# A nanobody against a molybdate transport regulator

The target is a molybdate transport system regulatory protein from Pseudomonadota, or possibly one domain of it.

Target sequence: MHRLDLKIRLHCGADIAIGPGKADLLEAIRQTGSISAAARSLGMSYRRAWLLVETMNRCFKEPLVTTLAGGRHGGGTQLTEVGVHVLRRYRDLCDQALAAVQDGLDDLGALLADPTR

Starting nanobody: EVQLVESGGGLVQPGGSLRLSCAASGFTFSLKSAAWFRQAPGKEREGVSGINLIDGSTYYADSVKGRFTISSDNAKNTVYLQMNSLRPEDTAVYYCARGYLPFLIPLTTKGYWYWGKGTLVTVSS

In silico complex, binder last:
Amino acid sequence: MHRLDLKIRLHCGADIAIGPGKADLLEAIRQTGSISAAARSLGMSYRRAWLLVETMNRCFKEPLVTTLAGGRHGGGTQLTEVGVHVLRRYRDLCDQALAAVQDGLDDLGALLADPTR
Amino acid sequence: EVQLVESGGGLVQPGGSLRLSCAASGFTFSLKSAAWFRQAPGKEREGVSGINLIDGSTYYADSVKGRFTISSDNAKNTVYLQMNSLRPEDTAVYYCARGYLPFLIPLTTKGYWYWGKGTLVTVSS
């Protein structure tokens, strides 16, 4: 089976509401509870991660990421219920798209040159 | 729609071996992380082993290092746990799990979106 990368971006006006990088950032925030930790794990700056979160929160009717007020463990960051839903649906969309193109990929794969050429 | 089905559990004597399998069905192209967890009676579910399905890197809980090996067959969409030198304390229900990102925090349940129903492993003489 040939390796295929798909980059699906859902636009919101001039912005990208969600795409591969923003989906990875949502997952990393969900796992770490922190934008700064999520950014480090993905090799991006905190400022860039914060701007990506700001863009997503502006693009959807309700925010995908929210900050928790201080509590037993201090403040932190989490996905909202909408954020989890958007992340799941985006991932499902990508998987459905990859499944749909597999037959065509086999045809193109048969035309690919030997990697030693 | 993703379903994970474990198999290979059973009763085995101490020092014996078992191989667990976890077959995934449904659209799994984005599920780049897999792991095994276990839960003994009266205890919390704990991580056993994990694998990054992109690069094959693996992680193990200290209690199983050197005895258990996680592996995958991506063509069959199946993840395995080879368990050798089994001990009574390995007795548990074993669950397989799949997630989207390779491990950010090793062997935590937050990294996994899909779970199997589990397969029982009993180690006793």

The site is mostly helical, mixing charged and nonpolar side chains. The binder's CDR3 loop meets the target around D24–Q31 and V84–R91, while CDR1 lies along target D95–Q102. Numbering is sequential along each chain and follows no antibody scheme.

All structures and binding effects here come from computation, not measurement. Each step changes the working design, the best binder so far, and only improvements are carried forward.

## 1. L101→H

Binder L101, in CDR3, rests against target D24, E27 and A28. According to the prediction, histidine makes the binder worse at holding the target. No reliable binding arrangement emerges, perhaps because this position prefers a nonpolar side chain despite the nearby acids.

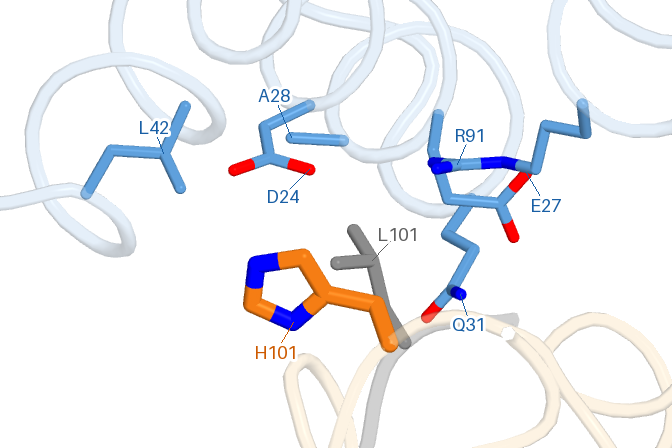
L101→H near target D24, E27 and A28, with the old side chain gray, the new one orange and target residues blue. Each close-up shows one of several predicted models, with close polar atoms joined by dashes; some don't hold up in repeat predictions, and the text doesn't count them.

## 2. T28→G/W113→F

Binder T28, in CDR1, grazes target D95. In CDR3, W113 hydrogen-bonds to target E27 and lies against R30, V84, L87 and R88. In this variant, predicted recognition is poorer than in the working design, and its placement is uncertain. Phenylalanine lacks tryptophan's hydrogen-bond donor and glycine can loosen a loop, so either could be responsible.

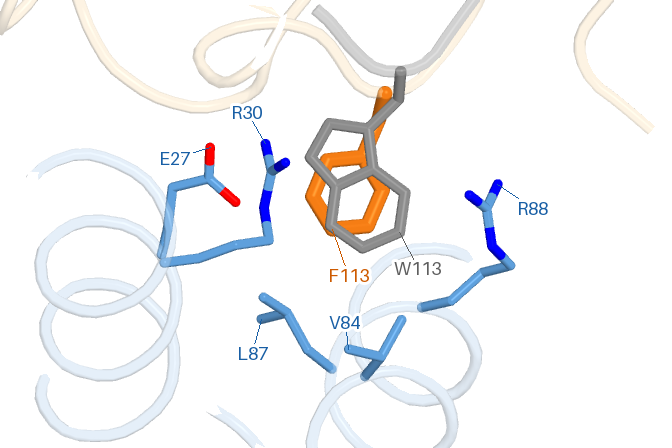
W113→F amid target E27, R30, V84, L87 and R88.

## 3. I54→V

Binder I54, in CDR2, has no lasting target contact. With valine, computed binding holds steady. Valine also stays clear, which probably explains the tolerance, although binder I105 gains contact with target Q31.

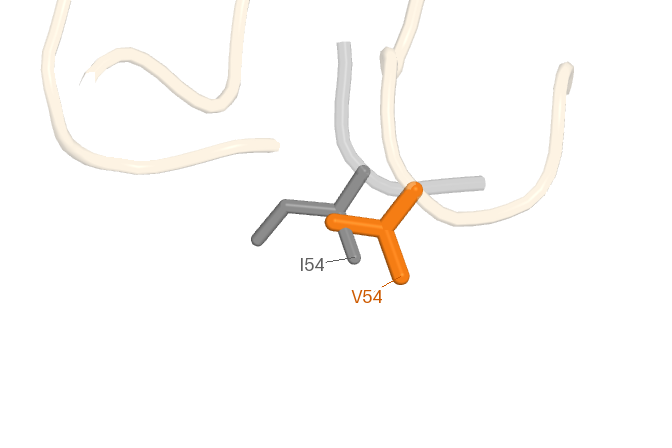
I54→V, with no target residue near enough to draw.

## 4. G111→S

Binder G111, in CDR3, brushes target E27, R30 and Q31. With serine, affinity is expected to stay put. Serine hydrogen-bonds to target Q31, but this may merely replace bonds to water.

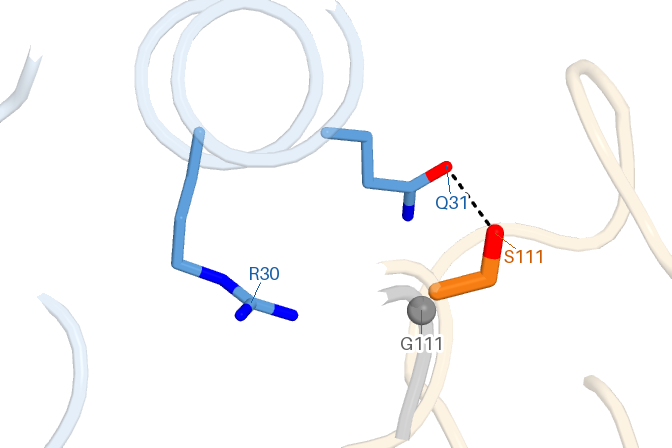
G111→S beside target R30 and Q31.

## 5. F27→H

Binder F27, in CDR1, covers target D95, Q96 and A99. According to the prediction, histidine leaves the binder no better or worse at holding the target. It retains the D95 and A99 contacts, suggesting that a smaller ring suffices.

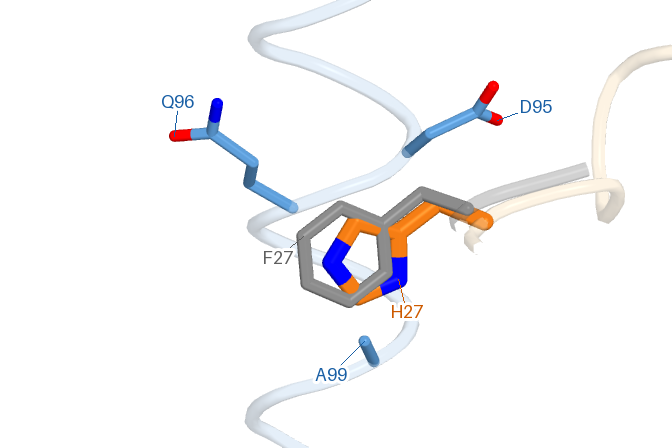
F27→H beside target D95, Q96 and A99.

## 6. I105→L/K110→Y

In CDR3, I105 skims target Q31 and T32, while K110 makes a backbone hydrogen bond to target R30. Predicted recognition is far poorer in this variant, with no dependable placement. Lost positive charge or altered branching may disturb the loop, but their effects cannot be separated.

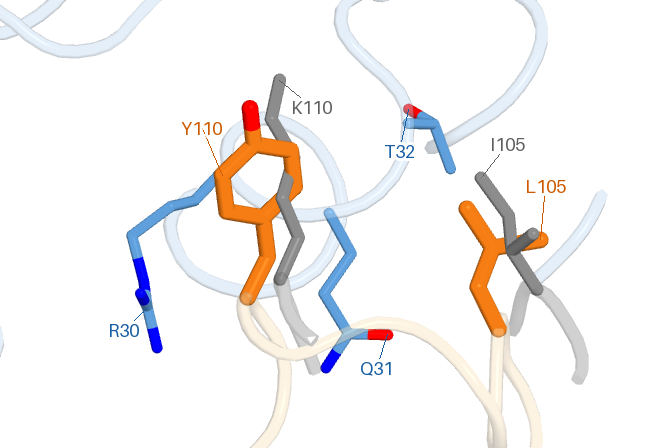
I105→L/K110→Y near target R30, Q31 and T32.

## 7. Y100→N

Binder Y100, in CDR3, leans on target R91. With asparagine, computed binding deteriorates sharply, and the complex becomes ill defined. An aromatic ring offers arginine a broad face that a short amide probably cannot replace.

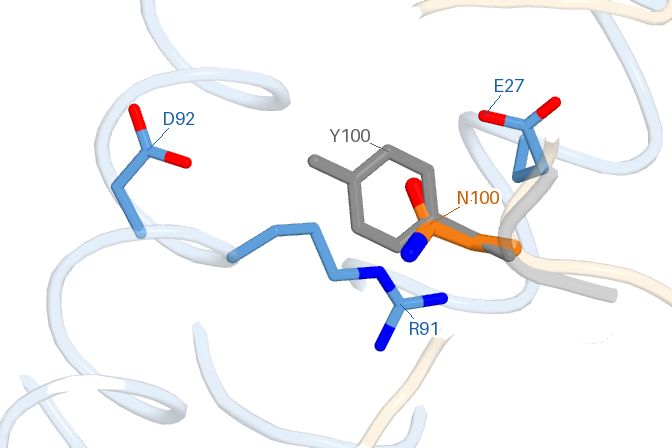
Y100→N near target E27, R91 and D92.

## 8. L101→F

Binder L101 contacts target D24, E27 and A28. With phenylalanine, affinity is expected to remain about the same. The ring only grazes target D24, and binder L104 loses target Q31. These thinner contacts do not explain the tolerance, though nonpolar character may matter more than exact fit.

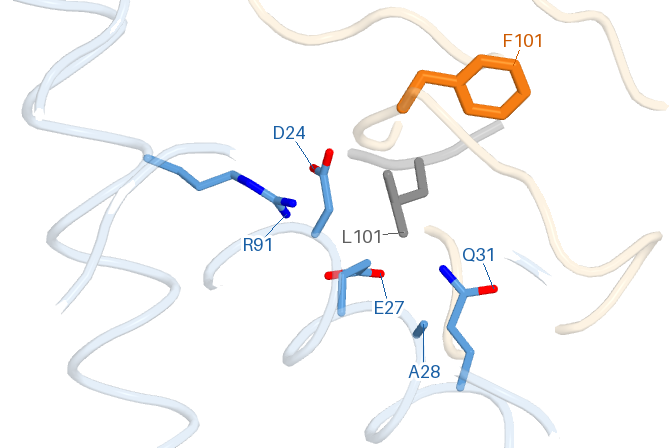
L101→F near target D24, E27, A28 and Q31.

## 9. L101→V/L104→R

In CDR3, L101 meets target D24, E27 and A28, and L104 meets target A28 and Q31. According to the prediction, the pair makes the binder much worse at holding the target. No convincing arrangement results. Valine shortens one nonpolar side chain and arginine puts charge in place of another, and either may spoil the fit.

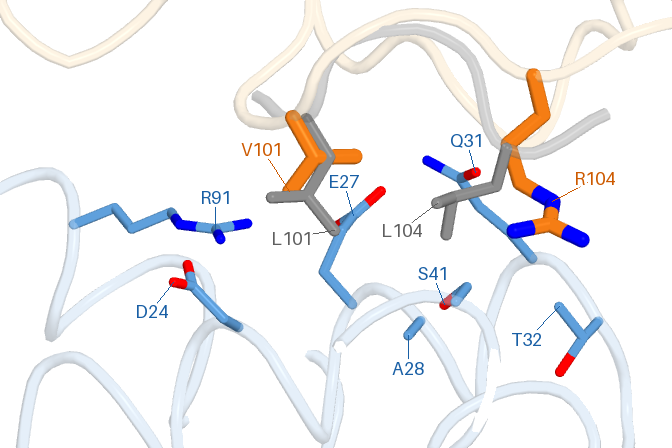
L101→V/L104→R near target D24, E27, A28 and Q31.

## 10. S30→F/Y100→D

Binder S30, in CDR1, hydrogen-bonds to target D95 through backbone and side chain, while binder Y100 contacts target R91. In this variant, predicted recognition is far poorer, and the new contacts cannot be trusted. Losing the serine hydroxyl may contribute, but step 7 suggests that losing the tyrosine ring could suffice.

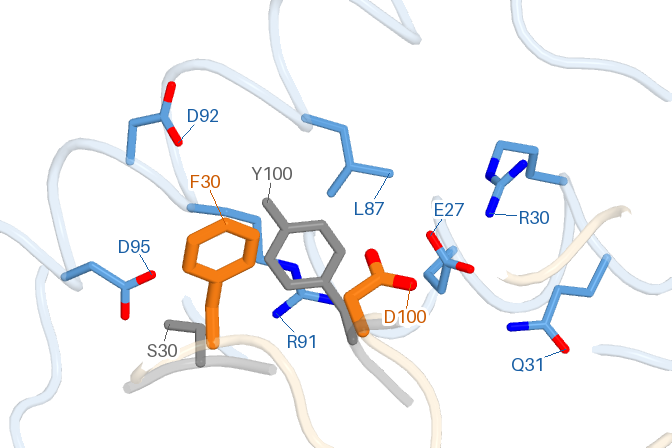
S30→F/Y100→D laid onto the earlier design's pose, near target R91, D92 and D95.

## 11. S30→N

The working design is still the starting nanobody, with S30 bonded to target D95. With asparagine, computed binding improves, and the change is kept.

N30 hydrogen-bonds to target D95, though the backbone bond disappears. Binder Y100 now bonds to D95 too, and binder F27 reaches target L98 and Q102. Meanwhile binder F29 loses target A99 and Q102, and binder W113 loses target R30. The benefit may come from a resettling that places complementary donors around the carboxylate.

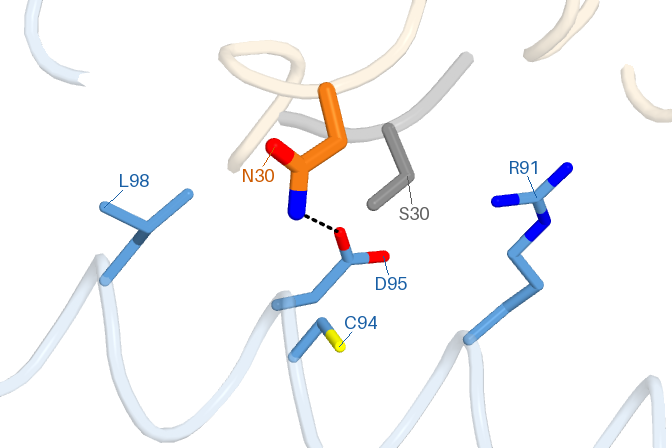
S30→N near target R91, C94, D95 and L98.

## 12. F29→N/L104→V

Binder F29, in CDR1, now rests on target L98, and binder L104 on target A28, Q31 and S41. With both replaced, affinity is expected to increase greatly, and both changes join the working design.

N29 keeps the L98 contact and hydrogen-bonds to the backbone of target L4. V104 keeps leucine's partners, and binder I105 settles against target Q31. Less bulk at either position may let the loops sit closer, but neither change can be credited alone.

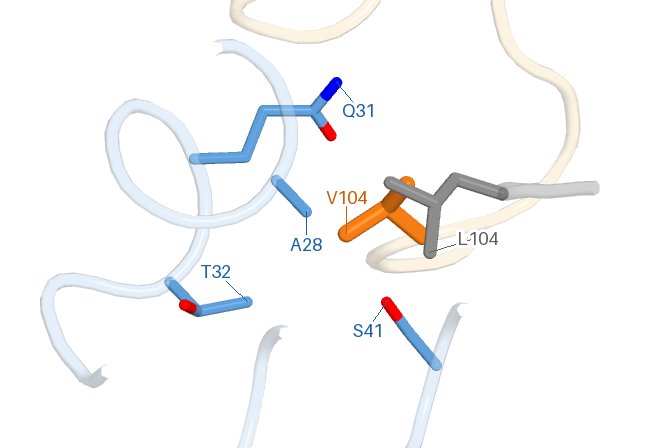
L104→V beside target A28, Q31, T32 and S41.

## 13. F27→Y/V104→A

Binder F27 lies against target L98 and A99, and binder V104 against target A28, Q31 and S41. According to the prediction, these changes greatly weaken the binder's hold.

Y27 retains only target A99, and A104 has no lasting partner. Binder I54 and K110 lose contact with target R3 and Q31 respectively, while binder L101 trades target L42 for A28. Alanine is plausibly too short, although tyrosine's hydroxyl may also interfere.

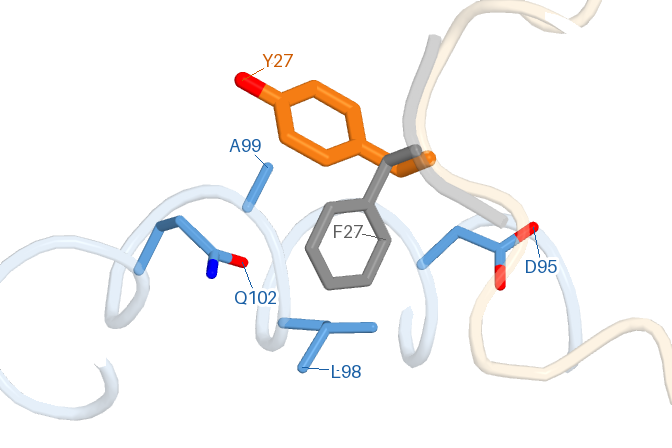
F27→Y near target D95, L98, A99 and Q102.

## 14. K110→E

Binder K110 makes its backbone bond to target R30 and lies against target Q31. In the glutamate variant, predicted recognition is poorer. The bond survives, but the Q31 contact goes; binder I54 loses target R3, and binder L101 gains target A28. Negative charge may suit this helix poorly, since it carries target D24 and E27.

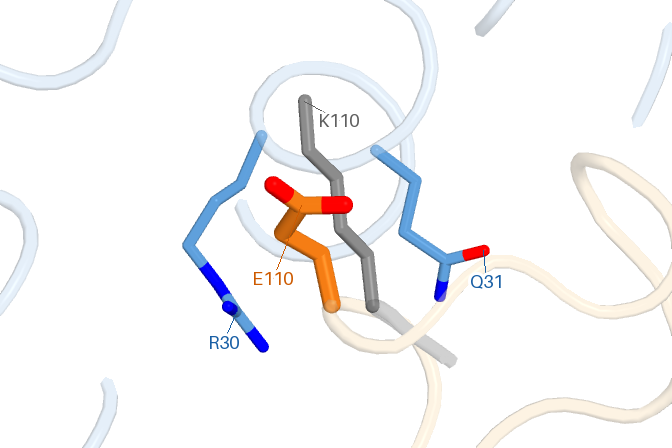
K110→E beside target R30 and Q31.

## 15. I54→N/Y100→T

Binder I54 now touches target R3, while binder Y100 lies against target R91 and D95, hydrogen-bonding to the latter. With both changed, computed binding deteriorates steeply, leaving no credible placement. Removing tyrosine is again a likely cause, though the change at 54 may contribute.

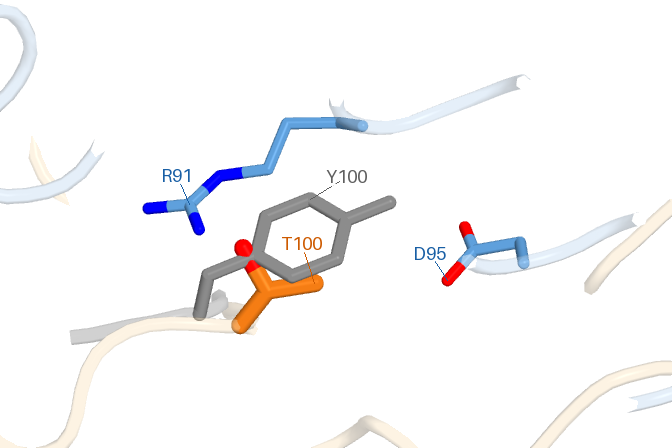
Y100→T laid onto the earlier design's pose, beside target R91 and D95.

## 16. V104→Q/G111→S

Binder V104 contacts target A28, Q31 and S41, and binder G111 brushes target E27 and Q31. With this pair, affinity is expected to decrease greatly, and the binding geometry is unresolved. Serine was tolerated in step 4, which points to the longer, polar glutamine, although the working design has since changed.

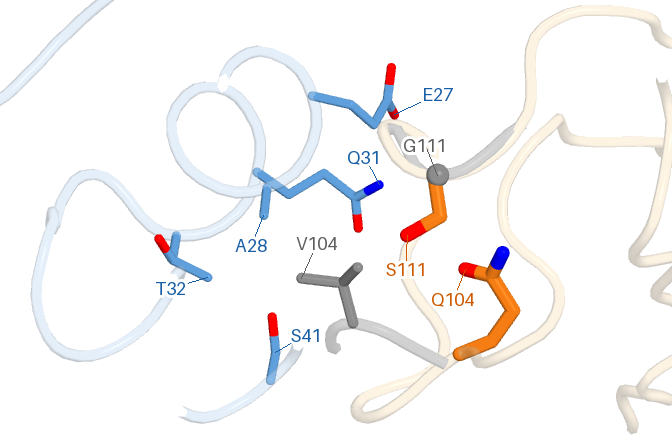
V104→Q/G111→S laid onto the earlier design's pose, near target E27, A28, Q31 and S41.

## 17. N29→L

Binder N29 bonds to the backbone of target L4 and touches target L98. According to the prediction, leucine holds the target about equally well, so asparagine stays. Leucine keeps the L98 contact without the bond, and binder I54 loses target R3. That bond therefore seems dispensable.

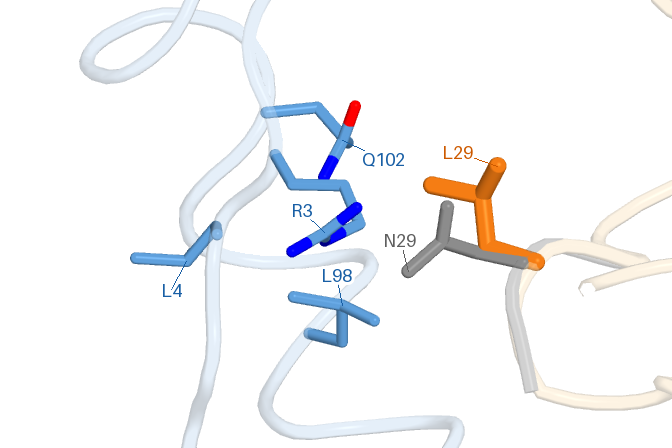
N29→L near target R3, L4, L98 and Q102.

## 18. W113→D

Binder W113 hydrogen-bonds to target E27 and spreads across E27, L87, R88 and R91. In the aspartate variant, predicted recognition is far poorer, with no trustworthy arrangement. A small acid probably cannot span these helices and may repel target E27.

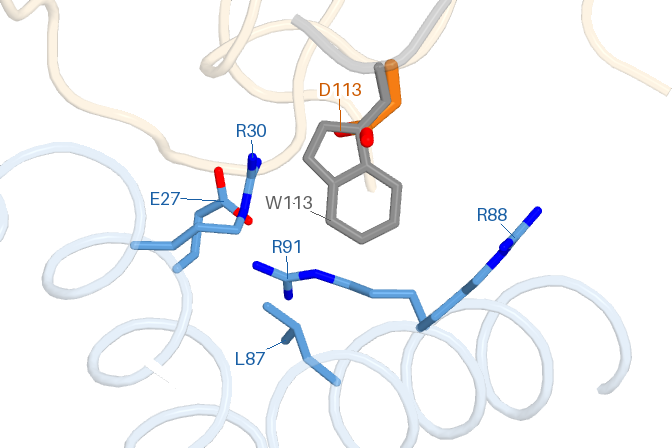
W113→D amid target E27, R30, L87, R88 and R91.

## What the target wants from a binder

The best design carries F29→N/S30→N/L104→V. It is predicted to bind far better than the start, with moderate confidence in its interface.

Final sequence: EVQLVESGGGLVQPGGSLRLSCAASGFTNNLKSAAWFRQAPGKEREGVSGINLIDGSTYYADSVKGRFTISSDNAKNTVYLQMNSLRPEDTAVYYCARGYLPFVIPLTTKGYWYWGKGTLVTVSS

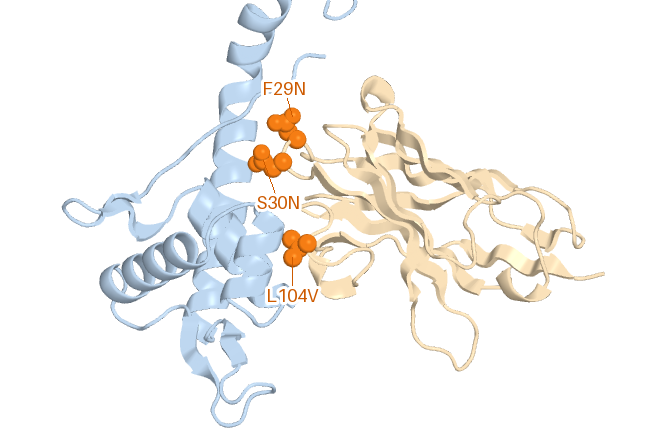
The final complex, target pale blue and binder pale orange, with the side chains changed from the start as orange spheres.

In CDR3, the predictions favor large aromatics that can donate hydrogen bonds: Y100 against target R91 and D95, and W113 between target E27 and the L87–R91 stretch. They also favor a nonpolar residue at binder position 101, lysine over glutamate at 110, and compact valine at 104, although that position was only changed in pairs.

In CDR1, they favor asparagine at 30 facing target D95. Position 29 accepts asparagine or leucine against target L98, and position 27 accepts phenylalanine or histidine, at least in the starting design.

The predictions argue against small polar replacements for binder Y100 or W113, histidine at 101 and, less certainly, alanine or long polar side chains at 104. An added hydrogen bond, as at binder position 111, need not improve predicted binding.